The target is a bacterial lipoyl-binding domain-containing protein.

Target sequence: MRHPITYEQTGGEGGDAAVAEWLVKVGDEVSQGQAVVEVDVDKVITEIAAPETGLLVQIDIEVDEPVLPGQVLGYIESEN

Starting nanobody, numbered sequentially along the chain: QVQLQESGGGLVQAGGSLRLSCVASGRISSDFNFVWFRQAPGKERKFVAAIYGGKTYYAESVKGRFTISRDNAKNTVHLQMNSLKPEDTAVYYCHSGENGYVEDYWGKGTQVTVSS

This is the structural model for those sequences.
């Protein structure tokens, strides 16, 4: 089952956001709650956690690319 | 350093089967994952199936039709593709990397064409 890694909207801030660093690569096994990507929001680093345990199978937003609230950053595939 | 070579692609009628192989050479261990991706012309590369740590993973679109397996003695990963559909037409790529390491490796791809 495929699970999106989503950049959650932080409300009222109008600041720019971009991916700062992927902490894992495609093919890596990750655990639910594990930090997988860092997003820079107006010079503040925010960690985004894996929503499920599984394998990182897709990165949609690369380092230094802008990201919008609600946008999917990548996907995790759970074992089924 | 790891090198990956895919084989087994070709032209097949819908409902048919193909078996892809990915042979790995170089520094390979059980800590390496193997992932099949596919890319149709003009589209993004998409996940198909993976094998790592005794676990297998499948995209919903291929579950029940495709089976991934690994032969550690030959450093080879297979993708058995049954009940093929025209929408399975794509270049299939083998990908591998070691969990926790930056380096990853890609094969050159093998073309699969499914005619209706």
């Amino acid at each position: 089952m495929r699970h999106p890694i989503t950049y959650e909207q932080t409300g009222g801030e109008g600041g720019d956001a971009a991916v700062a660093e992927w902490l894992v690569k495609v093919g890596d096994e990750v655990s639910q709650g594990q930090a997988v990507v860092e997003v820079d929001v107006d010079k503040v680093i925010t960690e985004i956690a894996a929503p499920e345990t599984g394998l990182l199978v897709q990165i949609d937003i690369e380092v230094d690319e802008p990201v919008l609230p609600g946008q999917v950053l990548g996907y995790i595939e759970s074992e089924n | 350093q790891v090198q990956l070579q895919e084989s087994g692609g070709g032209l097949v009628q819908a409902g048919g089967s193909l078996r892809l192989s990915c042979v790995a050479s170089g520094r390979i261990s059980s800590d390496f994952n193997f992932v099949w991706f596919r890319q149709a012309p003009g589209k993004e590369r998409k996940f198909v199936a993976a094998i790592y740590g005794g676990k297998t993973y499948y995209a919903e679109s291929v579950k029940g039709r495709f089976t991934i397996s690994r032969d550690n003695a030959k450093n080879t990963v297979h993708l058995q593709m049954n009940s093929l559909k025209p929408e399975d037409t794509a270049v299939y790529y083998c990908h591998s990397g070691e969990n926790g390491y930056v380096e990853d490796y890609w094969g050159k791809g093998t073309q699969v064409t499914v005619s209706s």

All structures and binding outcomes described here are computational predictions, and none has been measured.

The first mutant changes Y to F at position 57, in the binder's CDR2, where the tyrosine hydrogen bonds to target E29 and lies against L55, E77, S78 and E79. It ranks far worse than the starting sequence, which remains the working design. No reliable complex is predicted. Since phenylalanine lacks only the hydroxyl, the bond to E29 is probably an important anchor.

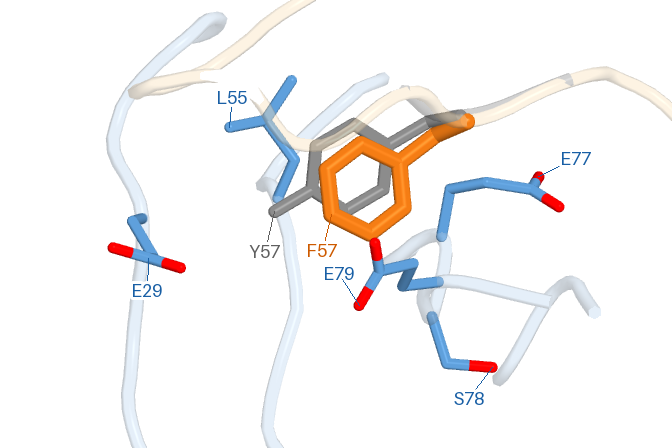
Y to F at position 57, overlaid on the earlier pose near target E29, L55 and E77 to E79, with the old side chain gray, the new one orange and target residues blue. Each close-up shows one of several predicted models, with close polar atoms joined by dashes; only those that persist from model to model count as bonds in the text.

In CDR3, G to E at position 100 replaces a glycine that grazes target K25 and D28. The mutant comes out behind in the prediction, with no dependable binding arrangement. The loop may need glycine's flexibility, and a carboxylate near D28 could add repulsion.

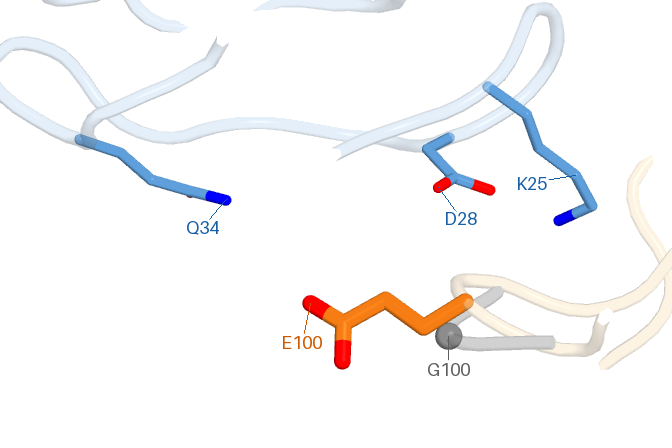
G to E at position 100, with target K25, D28 and Q34.

Another CDR3 glycine, which only brushes target K25, is changed by G to R at position 97. The result is a large predicted loss, and the binder's placement becomes uncertain. There may be no room here for a long side chain.

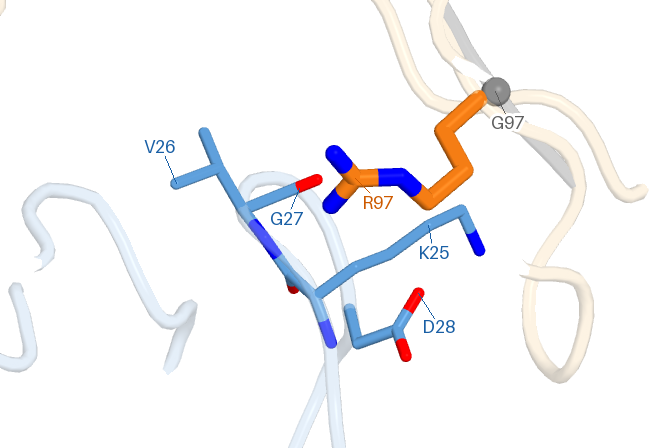
G to R at position 97, overlaid on the earlier pose beside target K25 to D28.

G to N at position 97 puts a smaller, neutral residue at the same spot near target K25. This mutant also ranks far lower and yields no convincing complex. Charge and length alone therefore seem insufficient explanations, and the loop may depend on glycine itself.

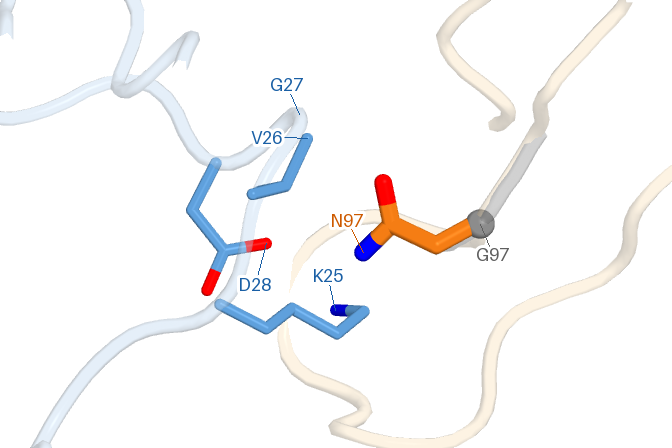
G to N at position 97, overlaid on the earlier pose beside target K25 to D28.

V to S at position 102 alters a CDR3 residue in marginal contact with target K25. The ranking is essentially unchanged, and valine is kept. Serine makes the same faint contact, suggesting that valine's hydrophobic surface contributes little.

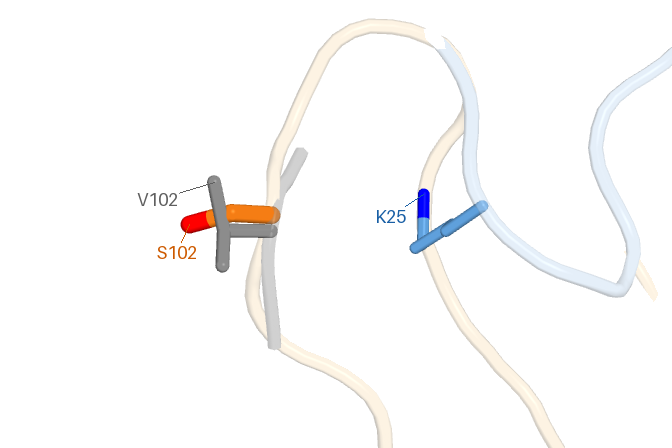
V to S at position 102, with target K25.

In CDR1, V to T at position 35 exchanges a methyl for a hydroxyl on a residue that lightly touches target G27 and L55. The mutant ranks better and becomes the working design. Threonine touches just as lightly, but binder N33 gains a hydrogen bond to target D28, and binder F47 and A50 now rest against target L55. The benefit is probably indirect, through closer seating of the surrounding surface.

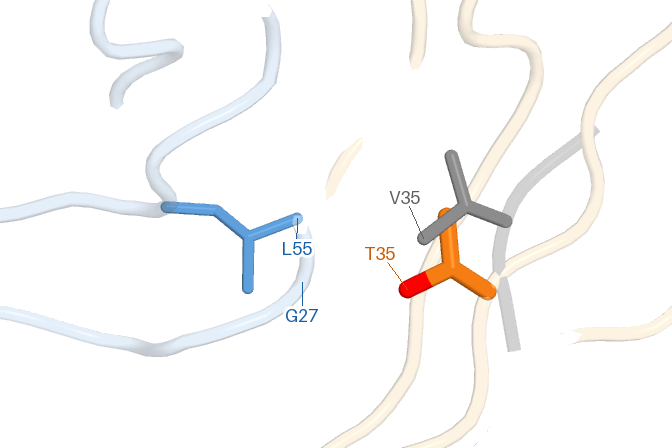
V to T at position 35, with target G27 and L55.

G to Y at position 100 replaces a glycine whose backbone now hydrogen bonds to target D28. The mutation is predicted to weaken binding greatly, and no trustworthy complex emerges. With both an acidic and an aromatic replacement disfavored, glycine probably permits the backbone shape needed to approach D28.

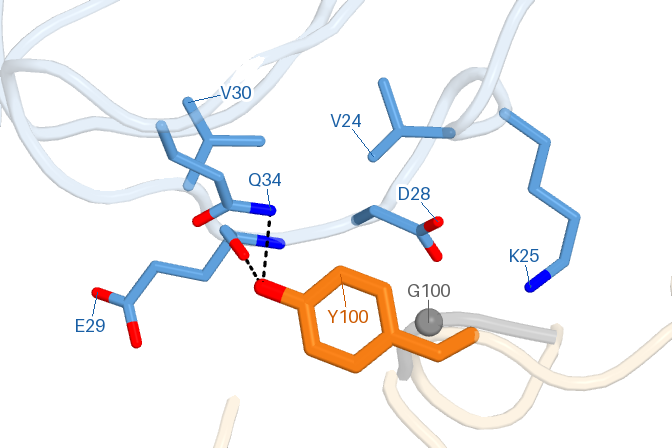
G to Y at position 100, with target V24, K25, D28, E29, V30 and Q34.

V to K at position 102 introduces a positive charge where valine skims target K25. This mutant comes out ahead in the prediction, and K102 joins T35 in the working design. Lysine also only skims K25, so direct contacts do not explain the gain. Because neutral serine made no difference, longer-range attraction to this acidic target is one possibility.

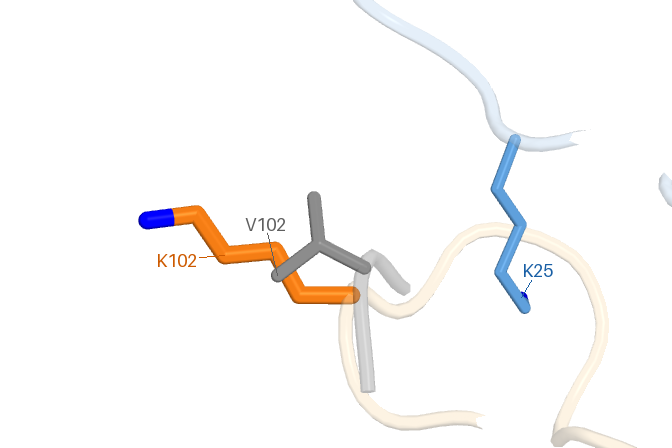
V to K at position 102, with target K25.

D to Y at position 104 replaces a CDR3 aspartate that lies against target K25. The mutant ranks far worse. Tyrosine contacts K25, G27 and D28, and hydrogen bonds to both the backbone and side chain of D28. However, binder N33 loses its packing on G27 and its bond to D28, while binder A50 leaves target L55. The ring may gain its contacts by displacing its neighbors, and it also removes a charge complementary to K25.

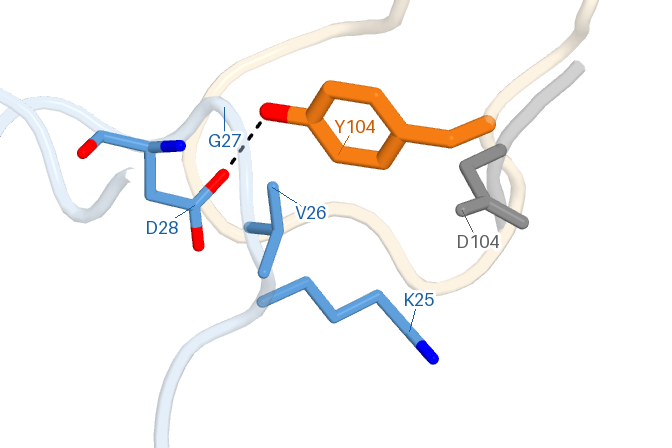
D to Y at position 104, with target K25 to D28.

A to I at position 50 enlarges the CDR2 residue that sits against target L55. A large predicted loss follows, with no well-defined complex. Although isoleucine is a natural chemical partner for leucine, the space probably accommodates only a small side chain.

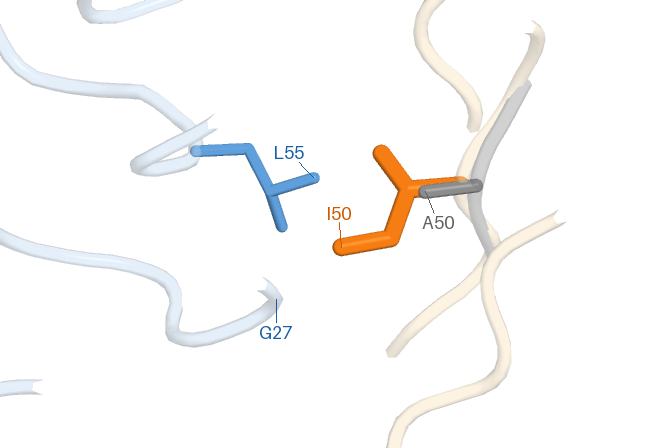
A to I at position 50, overlaid on the earlier pose near target G27 and L55.

In CDR3, N to E at position 99 changes a residue that contacts target D28 and hydrogen bonds to the backbone of target E29. The mutant falls far behind in the prediction. Glutamate keeps both interactions but brings a negative charge close to D28. Binder N33 loses its bond to D28, and binder F47 and A50 lose contact with target L55, consistent with repulsion shifting the interface.

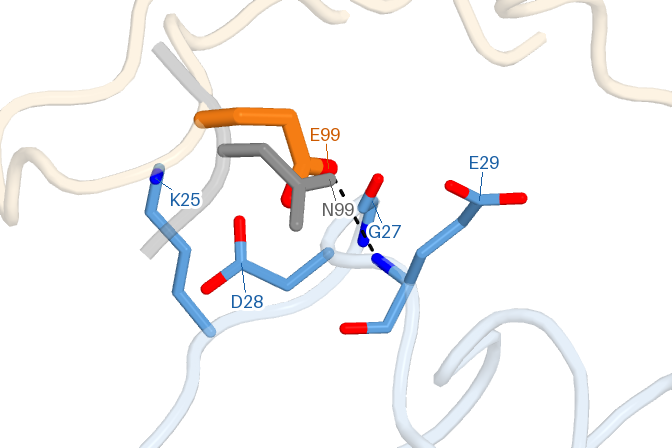
N to E at position 99, with target K25, G27, D28 and E29.

N to D at position 33 alters a CDR1 residue that packs against target G27 and hydrogen bonds to its backbone and to D28. This mutant ranks far lower, and its position on the target is unresolved. Aspartate has asparagine's shape but lacks the amide that donates hydrogen bonds, which is probably what this site requires.

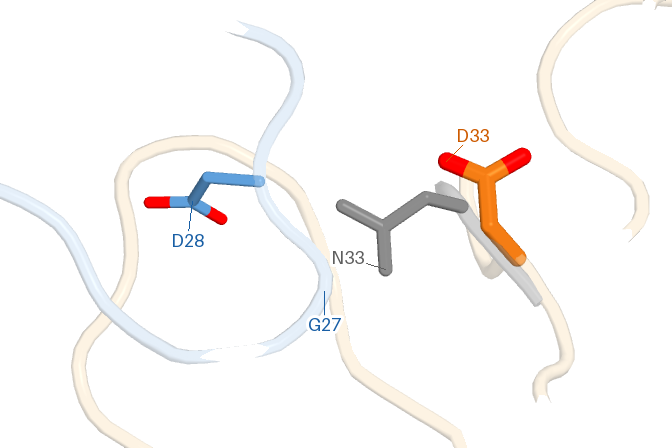
N to D at position 33, with target G27 and D28.

N to D at position 99 returns to the asparagine beside target D28 and the E29 backbone. Binding is predicted to weaken sharply. Aspartate loses the packing and the hydrogen bond while placing its charge near D28. The same N33, F47 and A50 contacts disappear as with glutamate, and binder E44 approaches the similarly charged target D60. Two acids of different length now point to negative charge as the likely problem.

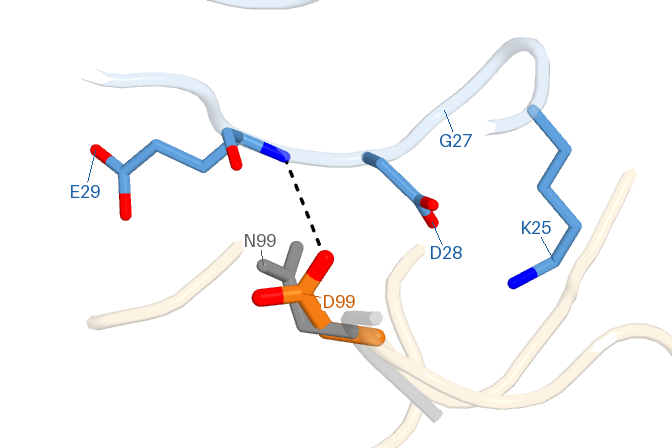
N to D at position 99, with target K25, G27, D28 and E29.

Y to F at position 101 removes the hydroxyl from a CDR3 residue whose backbone hydrogen bonds to target K25. The mutant ranks about level, and tyrosine stays. The backbone bond persists, which probably explains why this hydroxyl is dispensable whereas that of binder Y57 is not.

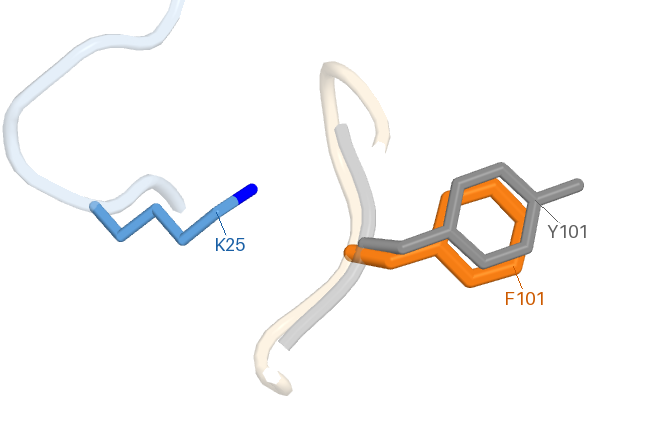
Y to F at position 101, with target K25.

Y to G at position 52 removes a CDR2 ring that lies against target E29. The mutant ranks higher, and G52 is carried forward with T35 and K102. Glycine scarcely reaches E29, binder K55 loses its salt bridge to that residue, and binder N33 loses its packing on target G27 and its bond to D28. These losses do not account for the predicted gain, though removing the ring may relieve crowding or let CDR2 settle differently.

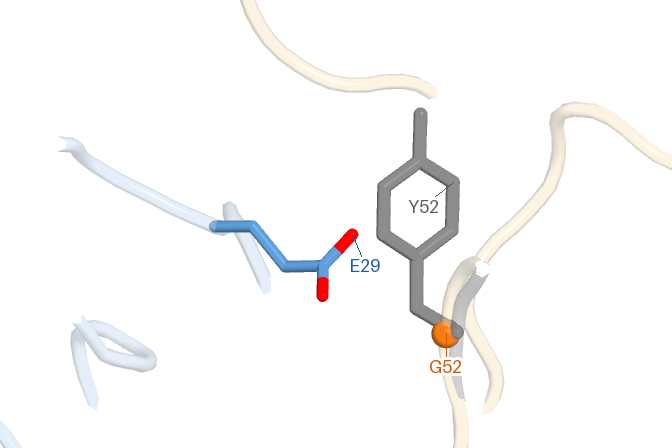
Y to G at position 52, with target E29.

G to Y at position 97 places a ring where glycine lightly touches target K25. The predicted loss is large, and no credible complex forms. Basic, neutral polar and aromatic replacements have all fared similarly, supporting a need for glycine's small size or backbone freedom.

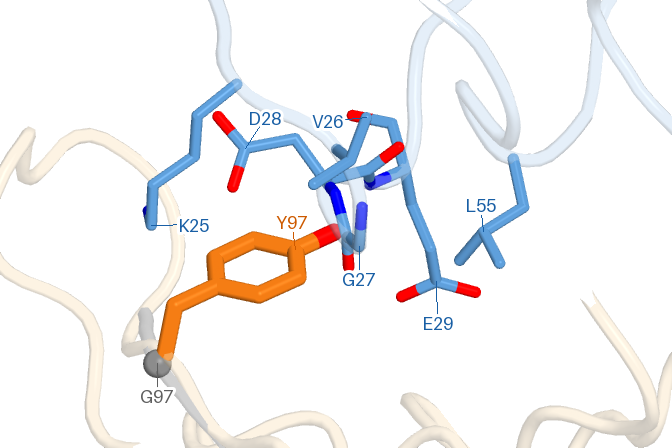
G to Y at position 97, overlaid on the earlier pose near target K25 to E29 and L55.

N to G at position 33 removes the side chain from a residue that still hydrogen bonds to the backbone of target G27. The mutant ranks far worse and cannot be placed with confidence. Since glycine introduces no charge, the loss it shares with aspartate is most simply attributed to the missing amide.

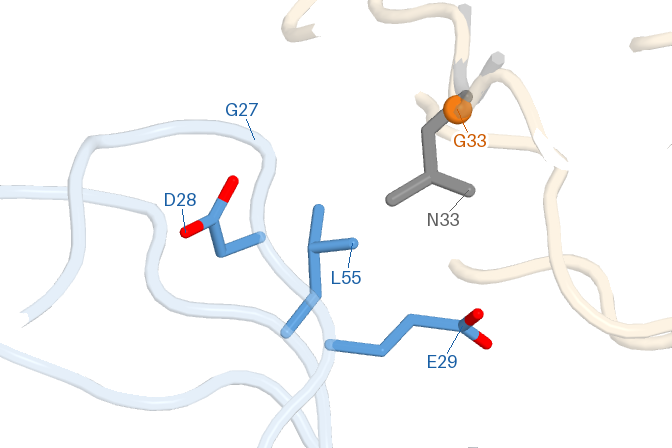
N to G at position 33, overlaid on the earlier pose near target G27, D28, E29 and L55.

Y to V at position 58 shrinks a CDR2 residue with only a glancing contact to target E77. The prediction shows no appreciable change, and the mutation is not retained. Valine remains just as peripheral, so the ring appears to add little.

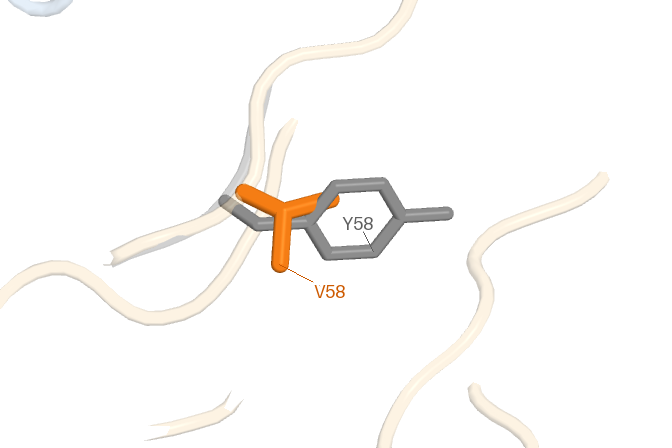
Y to V at position 58, with no target residue near enough to be drawn.

G to P at position 54 stiffens CDR2 at a residue with no persistent target contact. The mutant ranks about the same, leaving the working design unchanged. Proline makes no lasting contact either, and this part of the loop seems to tolerate the constraint.

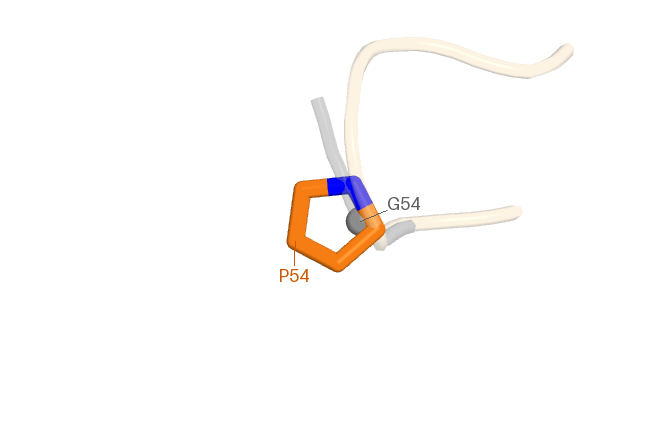
G to P at position 54, with no target residue near enough to be drawn.

The best design overall combines V to T at position 35, Y to G at position 52 and V to K at position 102. It ranks far better than the starting nanobody, and its interface is predicted with confidence.

Final sequence: QVQLQESGGGLVQAGGSLRLSCVASGRISSDFNFTWFRQAPGKERKFVAAIGGGKTYYAESVKGRFTISRDNAKNTVHLQMNSLKPEDTAVYYCHSGENGYKEDYWGKGTQVTVSS

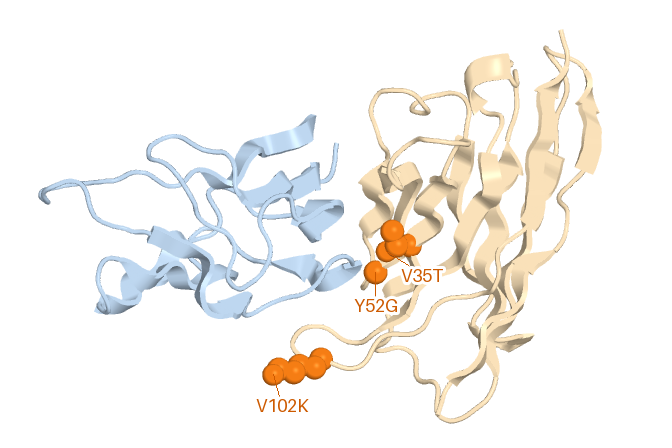
The final complex, with the target pale blue, the binder pale orange and the side chains that differ from the start shown as orange spheres.

For this target, the predictions favor a binder that hydrogen bonds along the stretch from K25 to E29 and covers the adjacent hydrophobic residues. Binder Y57 needs its hydroxyl for target E29, while its ring lies against target G54, L55 and E77 to E79. Neutral amides suit binder N33 and N99, which bond to the backbones of target G27 and E29. The CDR3 backbone binds target K25 through E98 and Y101, and target D28 through G100, with glycine preferred at both 97 and 100. Binder F37 covers target V26, F47 meets V57 and E77, and a small A50 fits against L55. Binder D104, K55 and K63 add contacts with target K25, E79 and N80, respectively.

Around this core, the predictions favor threonine at binder position 35, glycine at 52 and lysine at 102, although none makes substantial direct contact. They disfavor acidic residues near target D28, at binder positions 33, 99 and 100, and added bulk at 50, 97, 100 and 104, even where a larger side chain makes more contacts of its own.